Designing a minibinder for a histidine kinase from Pseudoalteromonas aurantia

The binder covers the exposed edge of a β-sheet in this histidine kinase, along with a neighbouring helix and loop. The surface mixes charged and greasy side chains with backbone groups that can pair with another strand. All structures and binding effects described here come from calculation rather than experiment.

The target, possibly one domain of the protein, is: MYQLSQVQNLSTHLIWQECQLSALTSLYIADMKTLATQCHLRFIADIDILEATVFKTDKQKVDQIITNFAKNACLYTDSPEHIQLKVRVNTKYIFIQIDDSTPGVSETELNKLFERLYRIDESRSWALGGSGLGLSICEGLTHALEGNINLHHGKPEGLCVRLTLPIITTKE

The 66-residue starting binder is: MRTIEVMSEKGVSFQLDIDEEKGFSLDEFVAKVLRKALAEPVIDDDVLWVATKSIEILREILEELQ

The predicted pose of the binder on its target:
Amino acid sequence: MYQLSQVQNLSTHLIWQECQLSALTSLYIADMKTLATQCHLRFIADIDILEATVFKTDKQKVDQIITNFAKNACLYTDSPEHIQLKVRVNTKYIFIQIDDSTPGVSETELNKLFERLYRIDESRSWALGGSGLGLSICEGLTHALEGNINLHHGKPEGLCVRLTLPIITTKE
Amino acid sequence: MRTIEVMSEKGVSFQLDIDEEKGFSLDEFVAKVLRKALAEPVIDDDVLWVATKSIEILREILEELQ
């Protein structure tokens, strides 16, 4: 109930601006390398985009979502495992995915971790720096941005979290 | 263009830029990875992990293109 009310209000406070995907990607690589180093983790970036891709979004909100994904990946990943950033684009959508490599977790245990993470927003987010966003809030922001969040477990292990954003060029 | 970057927990990092238009040469990129590893002052577990993981990803990319 309370979370739904906050989600609806978020859509009325978006600041849509033109963004270059290559610039966002470079920023997220630099930020995740810093975060991985702080968490004593390995990092992989795998970027396959059109360099000229430009789209309208609320950059601050996207940055908040991606930072939340990255901090959660660090929370579930033990040193010296790795976290990974994948970015892809097609004619309609941008896909930003953050993976962790959490070892030894069965599919059932991973589903329970998804459930807990989905319901734990404010108390868990403070553990990584005191100001992160919960996944429920990230889902609300993503819906307001006309996007989607997908969660699934990786192969053979880990959590994969993917943000899908439409390529919007006409928001005036 | 596809860009791969692999970083160890101690900050050793290799970056590979792969031209997606023409034929992907695994041998060329493996040679690039080995030259990067040999350029490090010490070839320790960090350098070996970064190099090995980079080659693993290159093989996966080759499989996708076939």

The binder's first strand runs along the sheet edge, where its T3, E5 and M7 form backbone hydrogen bonds with target I47, A45 and F43. Its second helix rests on target R42 and I44. Each mutant is built from and compared with the working design, the best so far. All substitutions are in the binder.

1. Q: What happens with E5→Q in the first strand and K53→Q in the second helix? A: The mutant is predicted to bind far worse. In the working design, E5 forms a salt bridge with target K33, and K53 lies against target I44. Glutamine removes a charge at each site, but with no reliable bound structure for the mutant, the cause is unclear.

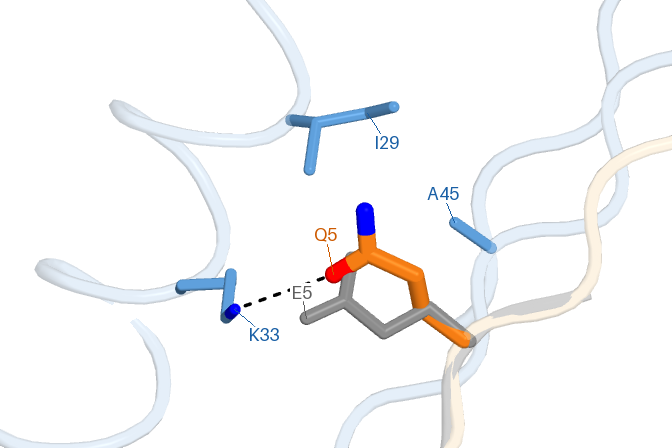
E5→Q near target I29, K33 and A45, with the old side chain gray, the new one orange and target residues blue. Throughout, dashed lines are the polar contacts of just the one model drawn; the text counts only contacts that most of the models share.

2. Q: How do I4→H, E5→Q and W49→A fare together? A: They are expected to hurt badly. Binder I4 rests on target D46, E5 pairs with target K33, and W49 lies against target R42. Alanine cannot offer arginine the broad face that tryptophan does, which may contribute, though no dependable pose emerges to show it.

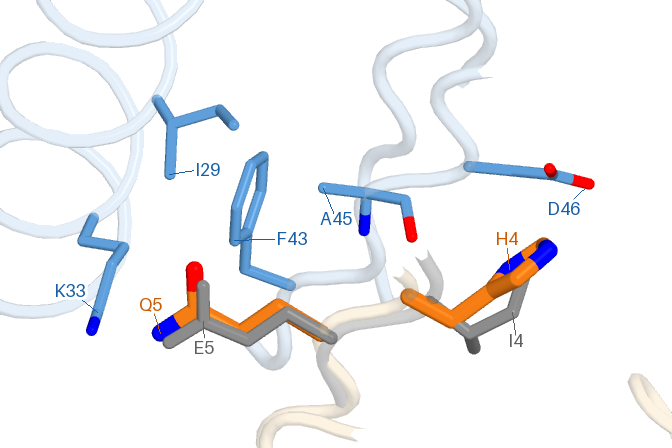
E5→Q and I4→H overlaid on the earlier pose, near target K33, F43, A45 and D46.

3. Q: What about I4→F, E9→N and W49→Q? A: This set is predicted to destabilize the complex severely. Binder E9, in the loop after the first strand, nestles against target H40, L41 and R42 and forms a salt bridge with that arginine. Shorter, neutral asparagine cannot keep the charge pair. The contacts of I4 and W49 are also at stake, and the mutant's placement is uncertain.

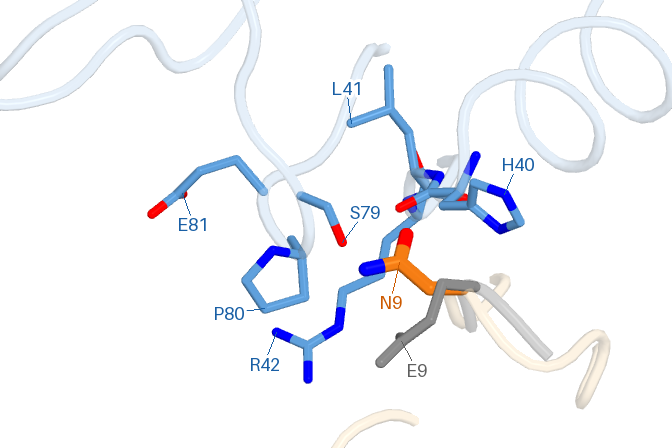
E9→N overlaid on the earlier pose, near target H40, L41, R42 and P80.

4. Q: What follows from K53→E and I57→V, both in the second helix? A: The mutant scores far below the working design. Both original side chains cover target I44, lysine presumably with its hydrocarbon stem. Shorter replacements may cover it less well, but the prediction yields no convincing complex to inspect.

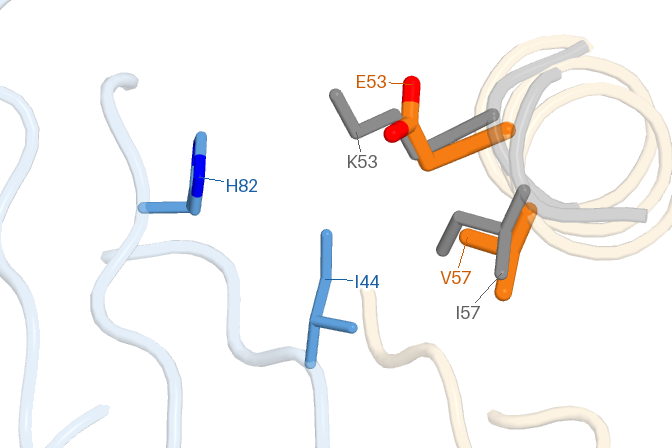
K53→E and I57→V beside target I44 and H82.

5. Q: How does the binder respond to E5→R and K53→R? A: It is expected to be a much weaker binder. Arginine at position 5 would replace attraction to target K33 with a like charge, while at 53 it brings a broader head toward target I44. Either could matter, and no trustworthy pose distinguishes them.

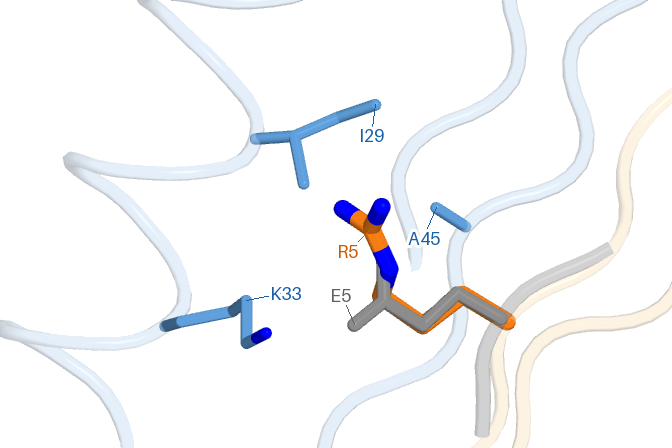
E5→R overlaid on the earlier pose, near target I29, K33 and A45.

6. Q: What do R2→N, E5→Q and V6→G do in the first strand? A: They are predicted to make binding far worse. The substitutions remove the charges that pair binder R2 with target D46 and binder E5 with target K33. V6 only grazes target F43 and I44, but flexible glycine could loosen the strand. The binding mode is left unresolved.

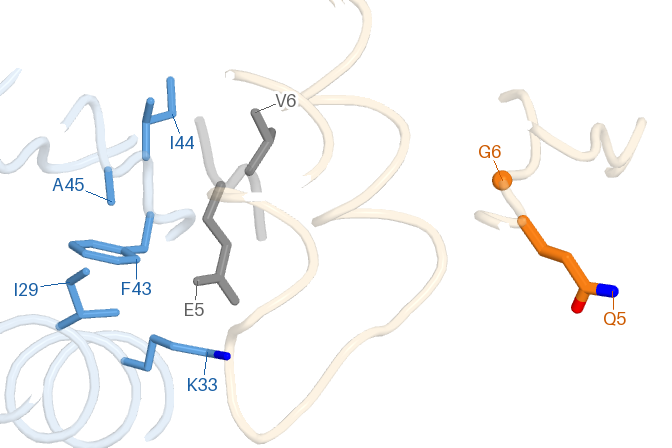
E5→Q and V6→G overlaid on the earlier pose, near target K33, F43, I44 and A45.

7. Q: What is the effect of V6→P, M7→W and K53→N? A: The complex is predicted to be greatly destabilized, with no clear pose. Proline lacks a backbone NH and suits the middle of a strand poorly. Tryptophan may crowd the spot where M7 meets target K33 and F43, and asparagine has less reach toward target I44. These possibilities cannot be separated.

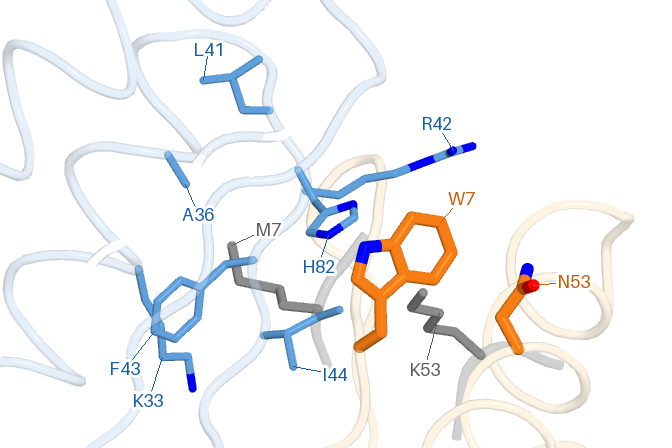
M7→W and K53→N overlaid on the earlier pose, near target K33, F43, I44 and H82.

8. Q: How about S13→L in the second strand, with E20→D in a loop? A: The pair is expected to hurt greatly. Binder S13 just brushes target K33, and E20 sits near the like charge of target D48. The mutant cannot be placed with confidence, and these marginal contacts do not explain so large a drop.

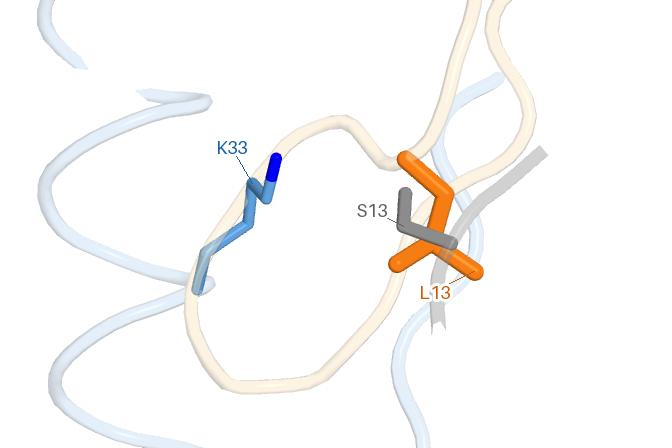
S13→L overlaid on the earlier pose, near target K33.

9. Q: Where do E5→W and W49→E leave the design? A: It scores far below the working design, without a credible bound arrangement. Position 5 trades its salt bridge to target K33 for a very large ring, while position 49 loses its ring against target R42. Glutamate could in principle pair with that arginine, but any such benefit fails to rescue the combination.

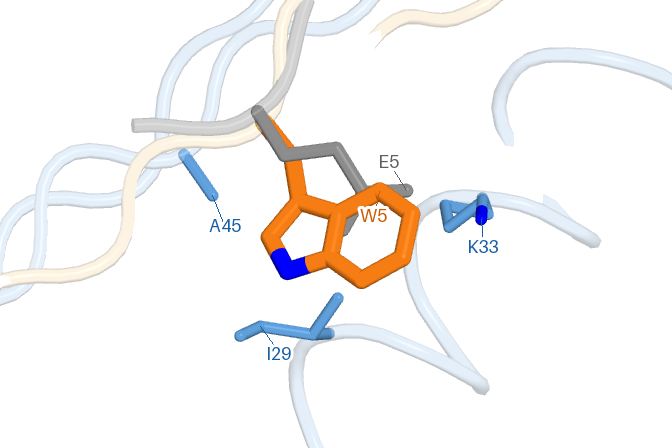
E5→W overlaid on the earlier pose, near target I29, K33 and A45.

10. Q: What comes of A31→E and L38→R in the first helix? A: The mutant is expected to be a stronger binder, and it becomes the working design. Neither position touches the target consistently, before or after. Charged side chains might suit the binder's own helix better, but the contacts offer no explanation.

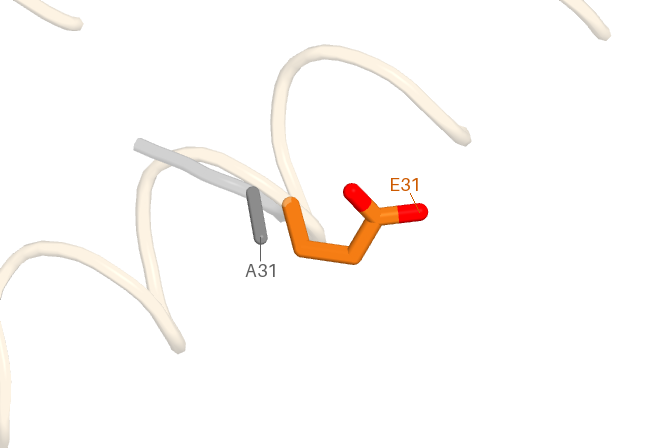
A31→E, with no target residue close enough to be drawn.

11. Q: What happens with R2→K and I4→L? A: Binding is predicted to be far worse, and no reliable pose is found. Binder R2 pairs with target D46 and leans on D48, while I4 also rests on D46. Lysine keeps the charge but lacks arginine's flat head, and leucine lacks the branch near the backbone that favors strands. Shape may therefore matter here.

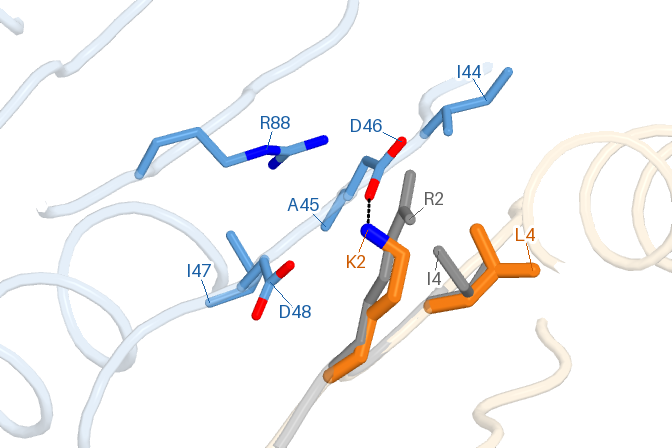
R2→K and I4→L near target D46, I47, D48 and R88.

12. Q: How do E5→F and the second-helix substitution S54→T fare? A: They are predicted to stabilize the complex, and both are kept. F5 gives up the salt bridge but still lies against target K33, retains the backbone bond to A45, and now packs against F43. Position 54 makes no lasting contact either way. The new packing is a plausible cause, though it is not isolated. Charge at position 5 appears dispensable, so its loss alone is unlikely to explain the earlier drops.

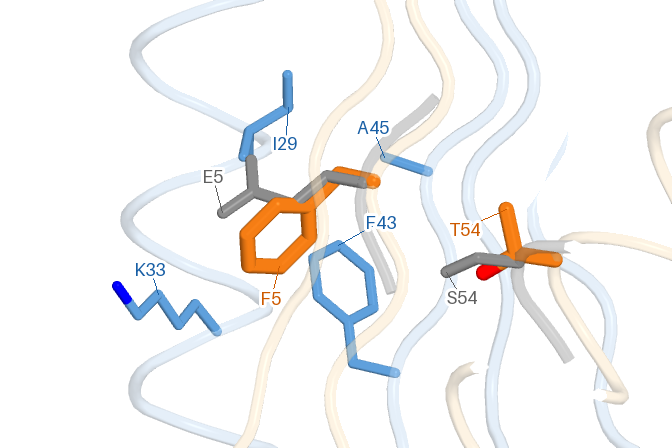
E5→F and S54→T, with target I29, K33, F43 and A45.

13. Q: What about F29→N in the first helix, with S25→D and D44→N in loops? A: This mutant scores above the working design and replaces it. None of these positions, old or new, holds a contact with the target. Elsewhere, binder M1 gains a backbone hydrogen bond to target I49, and binder R2 gains a salt bridge to target D48. The substitutions may act indirectly, by settling the start of the strand.

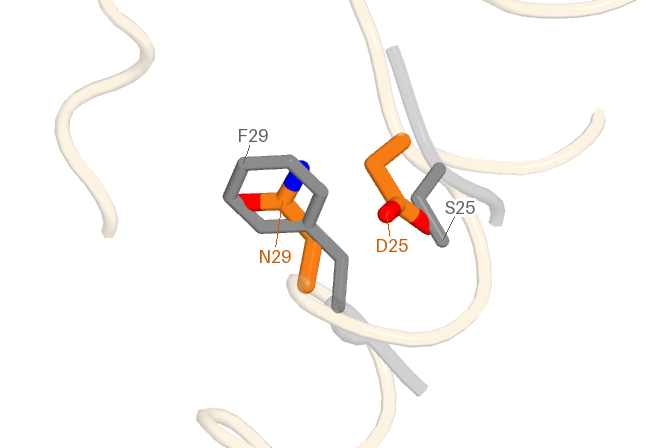
S25→D and F29→N, with no target residue close enough to be drawn.

14. Q: What do I4→K and E20→D bring? A: The mutant is expected to be a far weaker binder. Lysine might seem a natural partner for target D46, but it sacrifices isoleucine's branched shape. Aspartate keeps the negative charge near target D48. With the pose uncertain, neither substitution can be singled out.

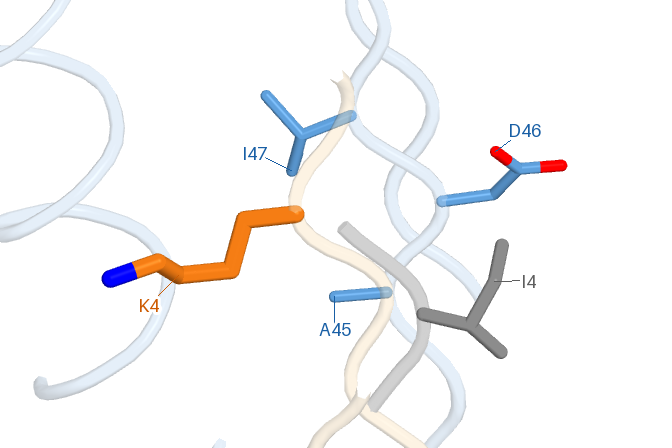
I4→K overlaid on the earlier pose, near target A45, D46 and I47.

15. Q: What if E20→D comes with S8→M in the first strand? A: The pair is predicted to destabilize the complex sharply. M8 lies against target R42, which serine only skimmed, and D20 has no persistent target contact. However, binder M1 loses its backbone bond to target I49, and binder E9 loses a contact that the working design makes with target P80. Weakening at both ends of the strand may outweigh the local gain.

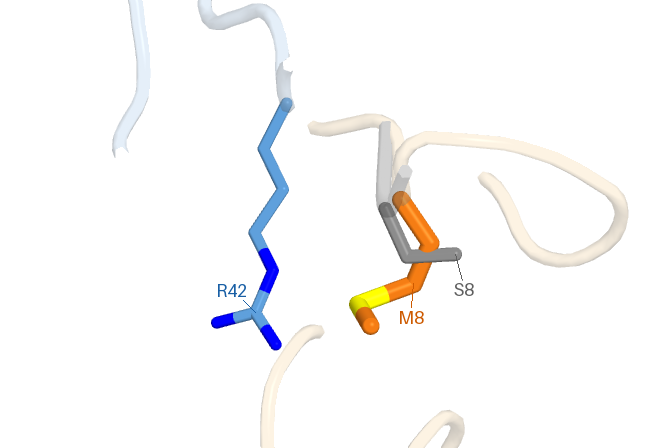
S8→M beside target R42.

16. Q: How does the binder take I4→V and S8→T? A: It is predicted to bind worse. Smaller V4 only grazes target A45 and D46, and T8, like serine, just brushes target L41 and R42. Binder W49 gains contact with target I44, but binder M7 no longer packs against target F43, which may be the costlier change.

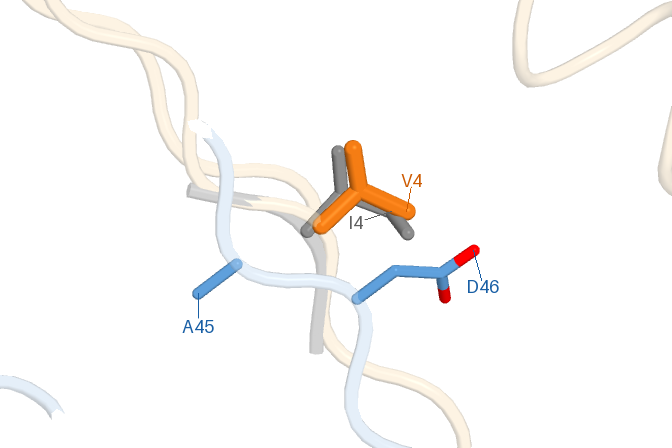
I4→V beside target A45 and D46.

17. Q: What results from I4→T and E20→R? A: The mutant scores far below the working design. R20 forms a salt bridge with target D48, and binder T3 and W49 gain packing on target I47 and I44. Yet polar T4 loses contact with target D46, binder E9 leaves target P80, and binder E64 comes near the like charge of D48. The new salt bridge apparently cannot offset these changes.

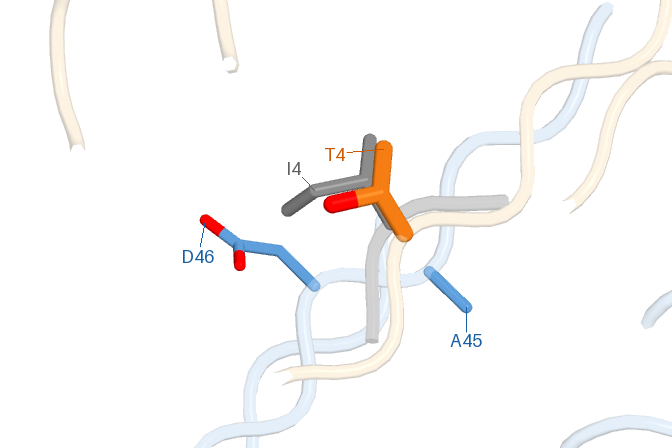
I4→T beside target A45 and D46.

18. Q: What happens when I4→V is paired with E20→L? A: The mutant is predicted to bind about equally well, so the working design stays. V4 again only skims target A45 and D46, while L20 lightly touches D48 without a repelling charge. A small loss and a small gain may cancel, or both substitutions may be neutral.

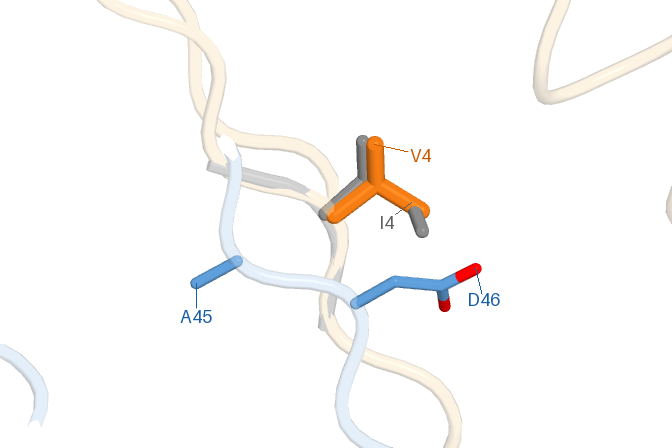
I4→V with target A45 and D46.

The best design carries E5→F, S25→D, F29→N, A31→E, L38→R, D44→N and S54→T. It is predicted to bind far better than the start, with a confidently modelled interface.

Its sequence is: MRTIFVMSEKGVSFQLDIDEEKGFDLDENVEKVLRKARAEPVINDDVLWVATKTIEILREILEELQ

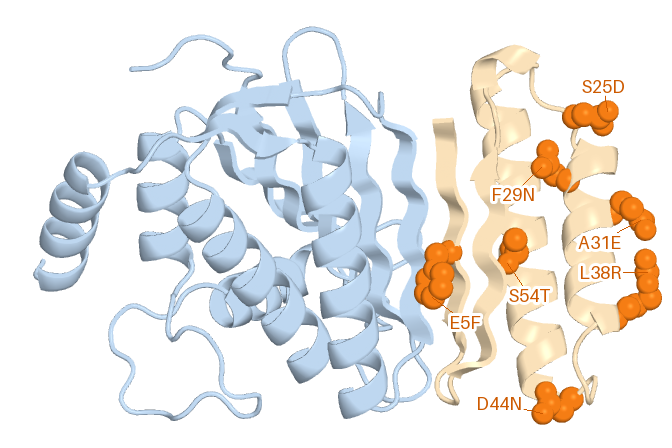
The final complex, with the target pale blue, the binder pale orange and side chains that differ from the start as orange spheres.

The predictions favor a binder that extends the target's sheet, with binder positions 1, 3, 5 and 7 bonded to the backbone of target I49, I47, A45 and F43. Along that strand, they favor arginine at 2 for target D46 and D48, a branched hydrophobic residue such as isoleucine at 4, and phenylalanine at 5 and methionine at 7 against target K33 and F43. Binder E9 and W49 supply a negative charge and a broad ring for target R42, while binder V6, K53 and I57 cover target I44.

The predictions disfavor proline or glycine within the strand, polar or aromatic residues at 4, aspartate at 20, and replacement of W49 or K53, although each was tried only alongside other substitutions. They also suggest that a new contact is a poor trade if the strand loses its hold elsewhere, and that positions away from the interface are worth exploring.